The binder in these designs, a nanobody, covers a patch of ribosome-binding factor A from the Parcubacteria group. The patch takes in one face of a helix, the loop that follows it, and neighboring strands, with polar and hydrophobic side chains side by side.

Target sequence: MHYRKEKLESLIGQLLSKEIVRTIETPDALITIINVSLDDKLETAKVYVEIFPDSRGKEVKKELKEKARALRHFLVKKINIRKVPDIVFK

Starting nanobody: EVQLQASGGGLVQPGGSLRLSCAASGIVSSLYSTSWYRQAPGKQREVVATIKKSGTLLYQDSVEGRFTISRDMAKNTVYLQMNSLKPEDTAVYFCNALSLAGGVRFYWGQGTQVTVSS

Residues are numbered sequentially along each chain, with no antibody numbering scheme. Every structure here is computed, and every verdict on binding rests on a prediction about the interface, with nothing measured. The model cannot place the starting nanobody on the target with confidence.

## Variant 1: position 101

Problem: What happens when A101G removes a methyl group from the nanobody's CDR3?

Solution: The variant is predicted to bind better. It now has a defined pose, in which the backbone of Gly101 hydrogen-bonds to Lys18 on the target helix. Glycine can adopt backbone angles that alanine disfavors, which may let the loop settle there. The edit is carried forward.

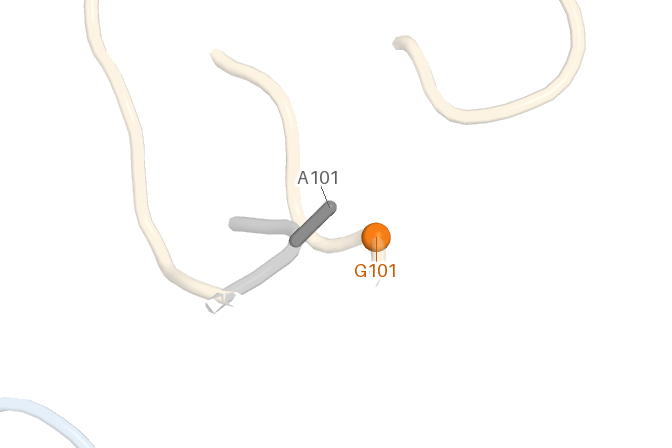
A101G, with no target residue near enough to draw; close-ups show old side chains in gray, new ones in orange and target residues in blue. Only one of the repeated predictions is pictured each time, with dashes for its possible hydrogen bonds; the text follows the consensus of the predictions, so the two can differ.

## Variant 2: three leucines

Problem: How does K52L/V104L/F106L, one edit in CDR2 and two in CDR3, compare with the best design so far?

Solution: It is far less likely to bind, by the model, and loses its defined pose. Before the edits, Lys52 hydrogen-bonds to the backbone of target Thr26 and Ala29 and rests on Leu30. Val104 lies against target Gln14, Ser17 and Lys18, with a backbone hydrogen bond to Gln14, and Phe106 meets target Thr32. Leucine cannot supply lysine's side-chain hydrogen bonds, but any of the three edits could be responsible.

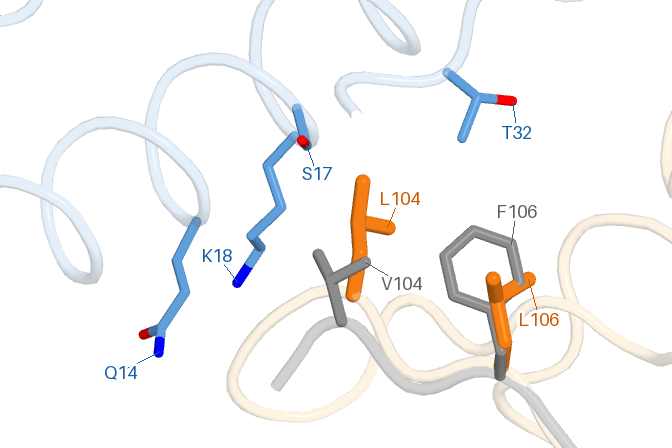
V104L and F106L with target Gln14, Ser17, Lys18 and Thr32.

## Variant 3: position 100

Problem: What does L100G, another glycine in CDR3, do?

Solution: The modelled interaction gets much weaker, and no reliable pose remains. Leu100 normally sits against Val21 on the target helix. Glycine has no side chain to cover that hydrophobic spot, and two consecutive glycines may also leave the loop too loose.

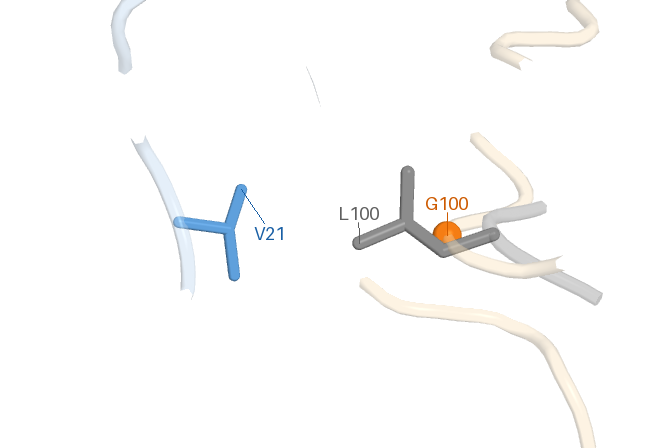
L100G beside target Val21, with the variant laid onto the earlier design's pose.

## Variant 4: two aspartates

Problem: How does the design fare with S33D/L100D, in CDR1 and CDR3?

Solution: The pair is computed to be unfavorable, and the placement becomes uncertain. Ser33 grazes target Leu30, while Leu100 covers target Val21. Both partners are hydrophobic and would offer a carboxylate nothing in return for the water it sheds, a plausible cost at either position.

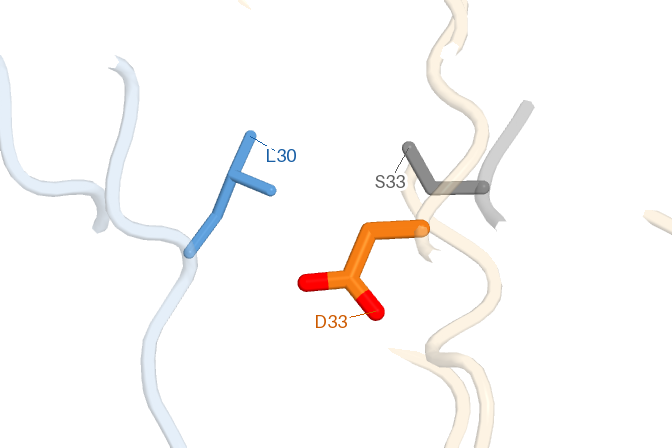
S33D next to target Leu30.

## Variant 5: positions 58, 59 and 106

Problem: What follows from L58T/Y59F/F106Y, across CDR2 and CDR3?

Solution: This variant is predicted to bind far worse, with no dependable pose. Leu58 nestles among target Asp28, Ala29, Leu30 and Phe52, a space that the smaller, more polar threonine may fill poorly. Tyr59 only brushes target Phe52 and Pro53, and Phe106 lies on target Thr32. Their respective loss and gain of a hydroxyl could also matter.

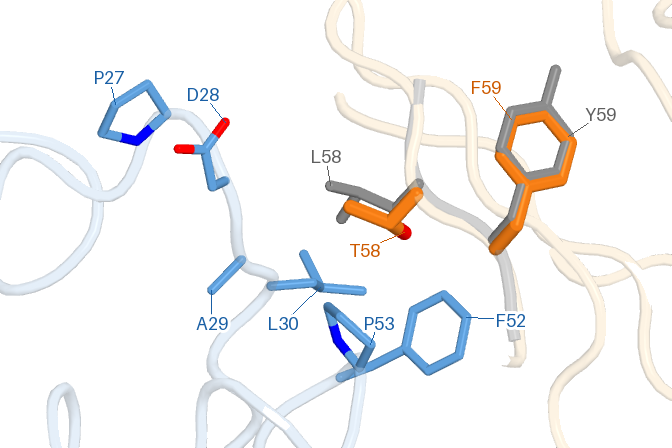
L58T and Y59F, laid onto the earlier design's pose, with target Pro27 to Leu30, Phe52 and Pro53.

## Variant 6: two tyrosines

Problem: What comes of Y32V/Y59W, which shrinks a CDR1 side chain and enlarges one in CDR2?

Solution: Binding becomes much less likely, by the model, which can no longer place the nanobody reliably. The ring of Tyr32 spans target Val21 and Leu30, and valine is probably too short to do so. Tyr59 is peripheral, though tryptophan there may add a cost of its own.

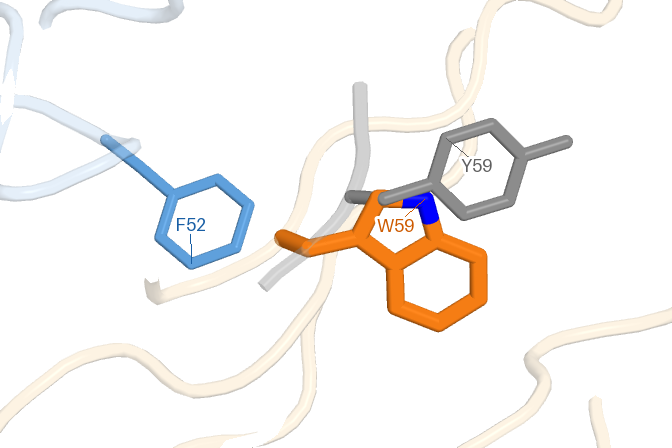
Y59W near target Phe52.

## Variant 7: positions 56, 102 and 103

Problem: What is the effect of three larger side chains, T56R/G102E/G103I, in CDR2 and CDR3?

Solution: The modelled interaction gets much stronger. Where Thr56 only skims target Pro27, Arg56 rests on it and forms a salt bridge with target Asp28. Glu102 retains glycine's backbone hydrogen bond to target Lys18. Ile103 grazes target Gln14, whereas glycine grazes Lys18 too, and Lys52 stops leaning on target Leu30.

The salt bridge is one candidate explanation, and a stiffer CDR3 with two fewer glycines is another. This variant cannot separate them. All three edits are carried forward.

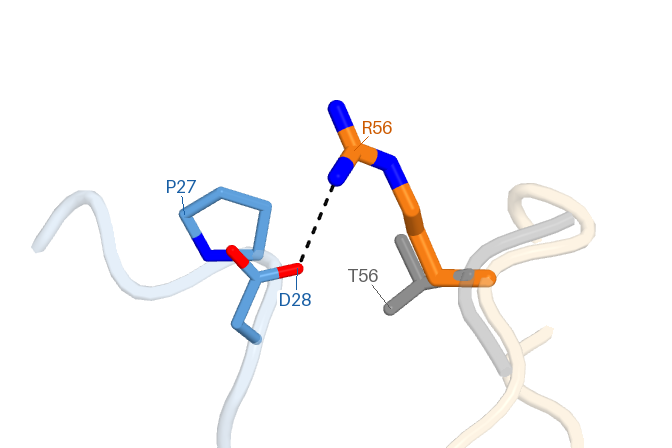
T56R with target Pro27 and Asp28.

## Variant 8: polar side chains

Problem: How does S33T/S35N/I103T, in CDR1 and CDR3, measure up?

Solution: It is predicted to bind worse. Thr33 presses more closely on target Leu30 than serine does, but the nanobody's Tyr32 loses its hold on that residue. Position 35 still just reaches target Leu30, and position 103 target Gln14. The larger CDR1 side chains may be displacing the tyrosine.

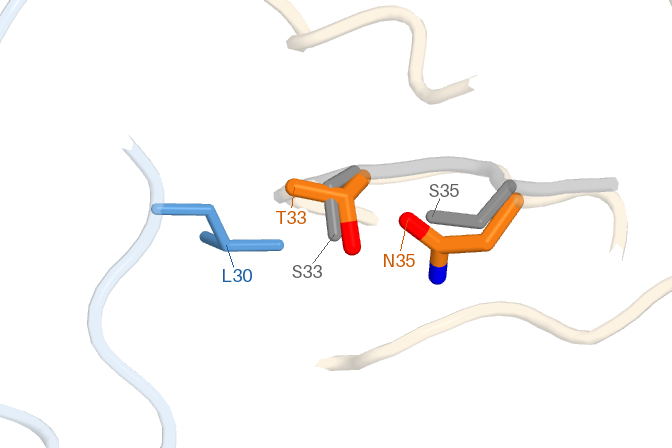
S33T and S35N around target Leu30.

## Variant 9: positions 52, 59 and 102

Problem: What does K52W/Y59E/E102D, in CDR2 and CDR3, bring?

Solution: The set is computed to be strongly unfavorable, leaving no trustworthy pose. Bulky tryptophan is unlikely to reproduce the hydrogen bonds from Lys52 to the backbone of target Thr26 and Ala29. But Y59E also puts a charge near target Phe52, and E102D alters a residue bonded to target Lys18, so the cause stays open.

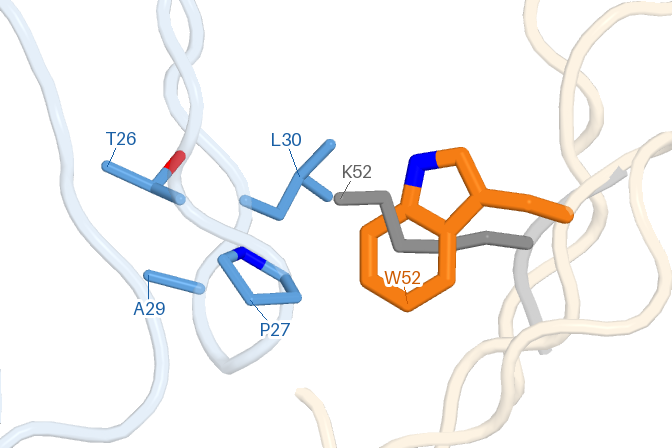
K52W with target Thr26, Pro27, Ala29 and Leu30.

## Variant 10: positions 33 and 56

Problem: What happens with S33A/R56T, which alters CDR1 and restores the original threonine in CDR2?

Solution: Predicted binding is about the same. The salt bridge to target Asp28 disappears, and Thr56 only skims target Pro27. Meanwhile, Ala33 and Lys52 both settle against target Leu30. Either the bridge matters little or these contacts make up for it. The best design so far keeps Ser33 and Arg56.

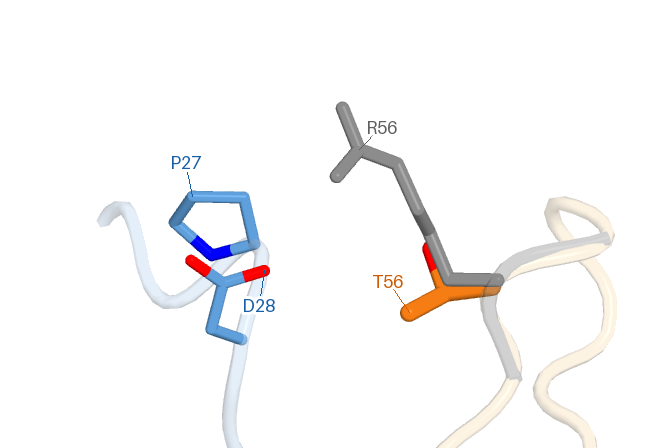
R56T beside target Pro27 and Asp28.

## Variant 11: position 32

Problem: How does the single CDR1 edit Y32S fare?

Solution: The variant is predicted to bind much worse. Tyrosine covers both target Val21 and Leu30, whereas serine scarcely reaches Val21. With only one edit, the loss belongs to this position. Together with the variant containing Y32V, it suggests that a large side chain is needed to bridge helix and strand.

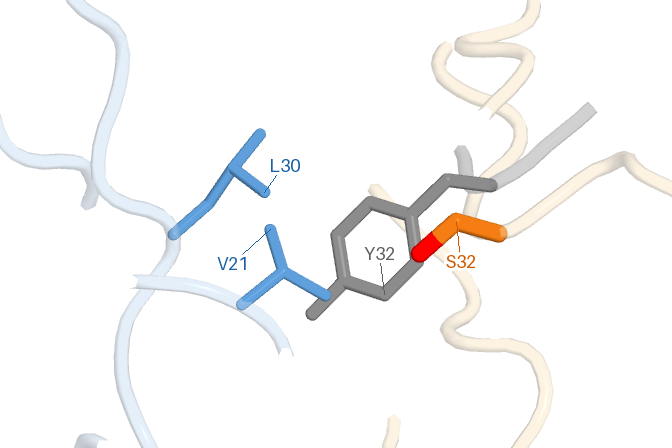
Y32S with target Val21 and Leu30.

## Variant 12: position 56

Problem: What does R56S do on its own in CDR2?

Solution: The modelled interaction is essentially unchanged. Serine gives up the salt bridge to target Asp28 and the packing against Pro27, and instead hydrogen-bonds to that proline's backbone. The bridge therefore looks dispensable, perhaps because water competes for its charges. This hints that variant 7 owes its gain mainly to its CDR3 edits. Arg56 stays.

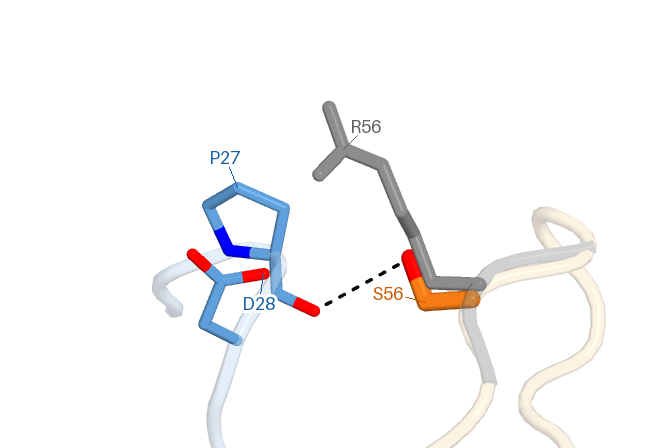
R56S near target Pro27 and Asp28.

## Variant 13: a proline and two tyrosines

Problem: What is the result of S33P/R56Y/L58Y, in CDR1 and CDR2?

Solution: By the model, the nanobody is far less likely to bind, and its pose is unresolved. Proline may distort the backbone where Ser33 approaches target Leu30. The tyrosines replace Arg56, beside target Pro27 and Asp28, and the closely surrounded Leu58, so they could crowd the target loop. No single edit can be blamed.

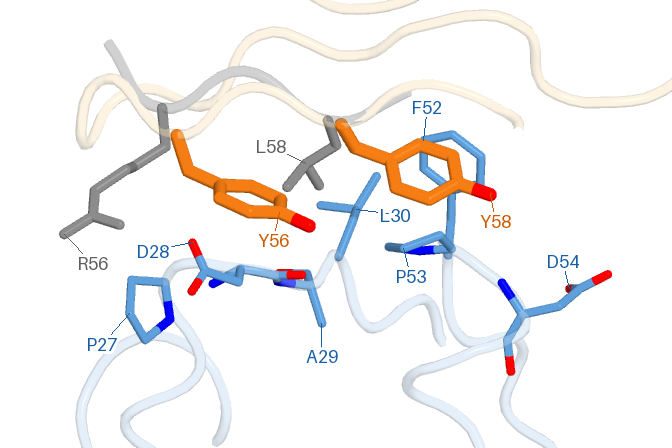
L58Y and R56Y, laid onto the earlier design's pose, with target Pro27 to Leu30 and Phe52 to Asp54.

## Variant 14: positions 98 and 105

Problem: How does CDR3 respond to L98Y/R105A?

Solution: The pair is computed to be favorable. Leu98 has no consistent partner on the target, but the longer Tyr98 reaches Thr32 on the target strand. Position 105 makes no lasting contact as either arginine or alanine. The new ring contact is the visible explanation, though removing a positive charge could help indirectly. Both edits are carried forward.

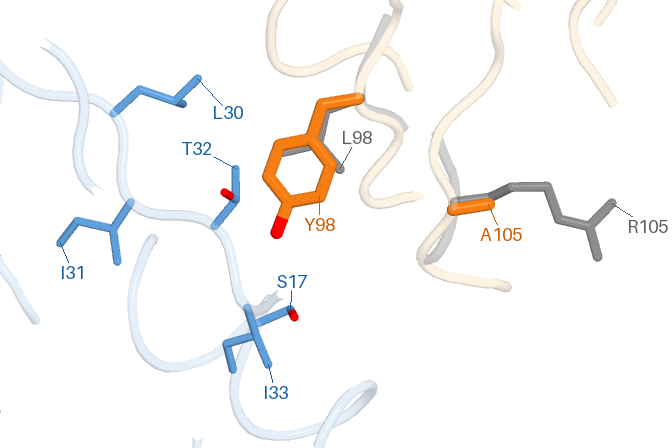
L98Y and R105A with target Ser17 and Leu30 to Ile33.

## Variant 15: position 58

Problem: What does L58Y do alone in CDR2?

Solution: The modelled interaction weakens sharply. Leucine fits among target Asp28, Ala29, Leu30, Phe52 and Pro53. Tyrosine keeps most of these but gives up Leu30, instead touching Pro27 and hydrogen-bonding to its backbone. Arg56 also gains a bond to that backbone, and Lys52 regains target Leu30.

These added contacts do not explain the loss. Since the variant containing L58T also fares badly, leucine's particular shape against target Leu30 may be what counts.

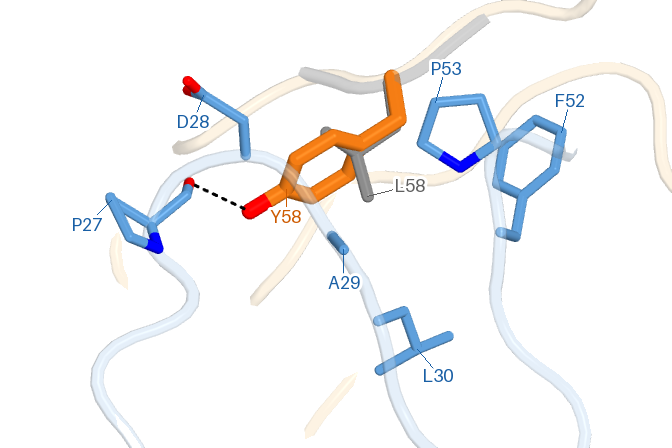
L58Y among target Pro27 to Leu30, Phe52 and Pro53.

## Variant 16: three conservative edits

Problem: What comes of S35N/E102D/V104L, in CDR1 and CDR3?

Solution: The variant is predicted to bind far worse. Gly101 and position 102 lose their backbone hydrogen bonds to target Lys18. Leu104 leaves target Gln14, Ser17 and Lys18, and merely brushes target Ile33. Asn35 still grazes target Leu30.

New hydrogen bonds join Tyr32 to target Glu25 and the framework's Tyr37 to target Glu50. The binder seems to have shifted, and these bonds apparently cannot replace CDR3's grip on the helix. Which edit triggers the shift is unclear.

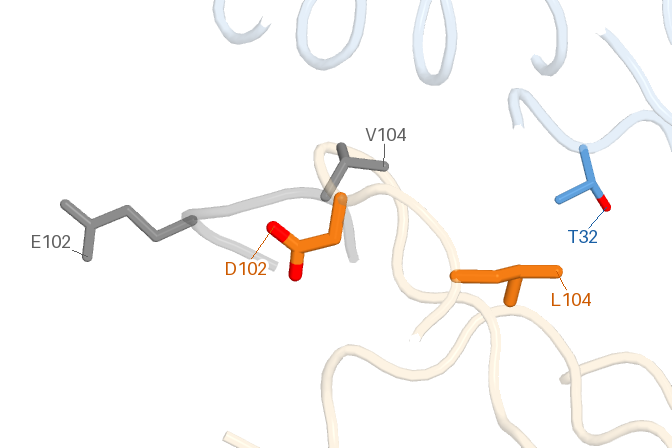
V104L and E102D with target Thr32, the earlier binder laid onto the new pose.

## Variant 17: one edit per loop

Problem: How does S33T/R56Y/F106S, spread over all three CDRs, compare?

Solution: It is computed to be highly unfavorable. Thr33 touches target Leu30, as serine now does in the best design so far. Tyr56 lies against target Pro27 and Asp28 without a salt bridge, and Ser106 loses phenylalanine's contact with target Thr32. Since the bridge is dispensable, the missing ring is a likelier cause, although bulk at 33 or 56 may contribute.

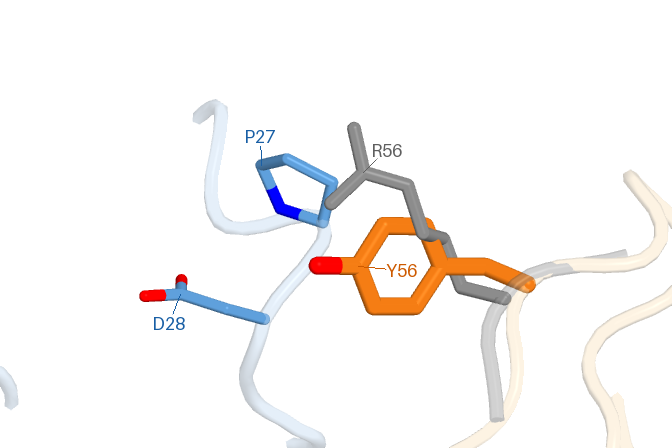
R56Y with target Pro27 and Asp28.

## Variant 18: positions 33 and 102

Problem: What follows from S33F/E102S, in CDR1 and CDR3?

Solution: The model makes this variant much less likely to bind. Phe33 reaches target Thr32 as well as Leu30, and the nanobody's Thr50 and Lys52 also close in on Leu30. However, Tyr32 loses that contact, as in variant 8. Ser102 only skims target Gln14 and Lys18, without the backbone hydrogen bond. Crowding in CDR1, a loosened CDR3 or both could be responsible.

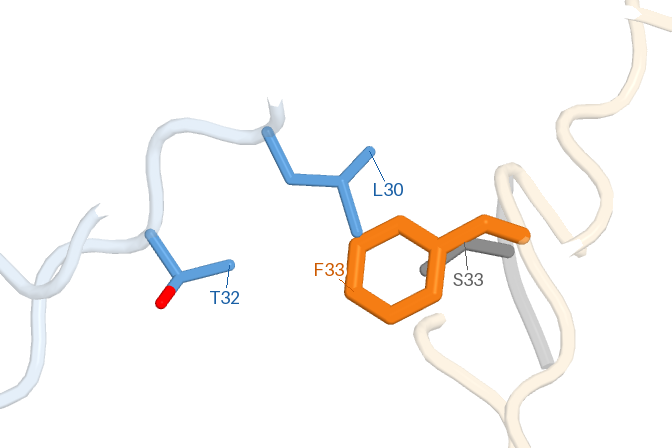
S33F with target Leu30 and Thr32.

## What this target wants

The best design overall is variant 14, carrying T56R/L98Y/A101G/G102E/G103I/R105A. It has a confidently modelled interface and is predicted to bind far better than the start.

Final nanobody: EVQLQASGGGLVQPGGSLRLSCAASGIVSSLYSTSWYRQAPGKQREVVATIKKSGRLLYQDSVEGRFTISRDMAKNTVYLQMNSLKPEDTAVYFCNAYSLGEIVAFYWGQGTQVTVSS

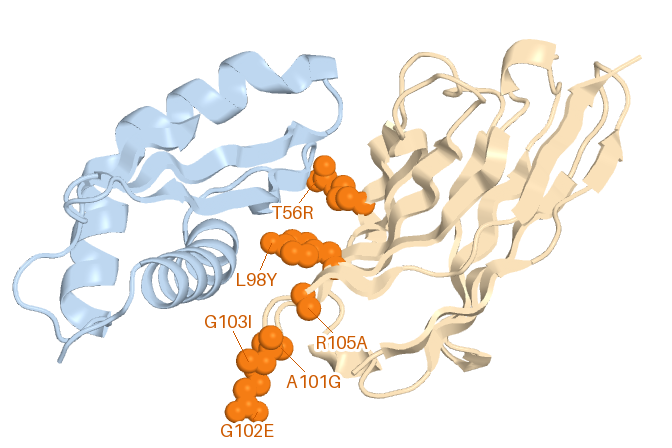
The final complex, with the target in pale blue, the binder in pale orange and side chains that differ from the start as orange spheres.

Along the target helix, the predictions favor a CDR3 that bonds through its backbone: Gly101 and Glu102 to Lys18, and Val104 to Gln14. They also favor the hydrophobic Leu100 over target Val21, and a large ring, Tyr32, spanning target Val21 and Leu30.

On the target's loop and strands, they favor leucine at binder position 58, with Val47, Thr50 and Gln60 also gathered around target Phe52. With less direct evidence, they support Lys52 as a hydrogen-bond donor to the loop backbone, and the aromatic Tyr98 and Phe106 over target Thr32. Position 33 appears best kept small, as serine or alanine, while position 56 accepts arginine, serine or threonine.

The predictions argue against stripping down the side chains at 32 or 100, putting tyrosine at 58 and, more tentatively, placing charges against the hydrophobic patch. Above all, they favor preserving the central packing and backbone bonds over trading them for extra contacts elsewhere.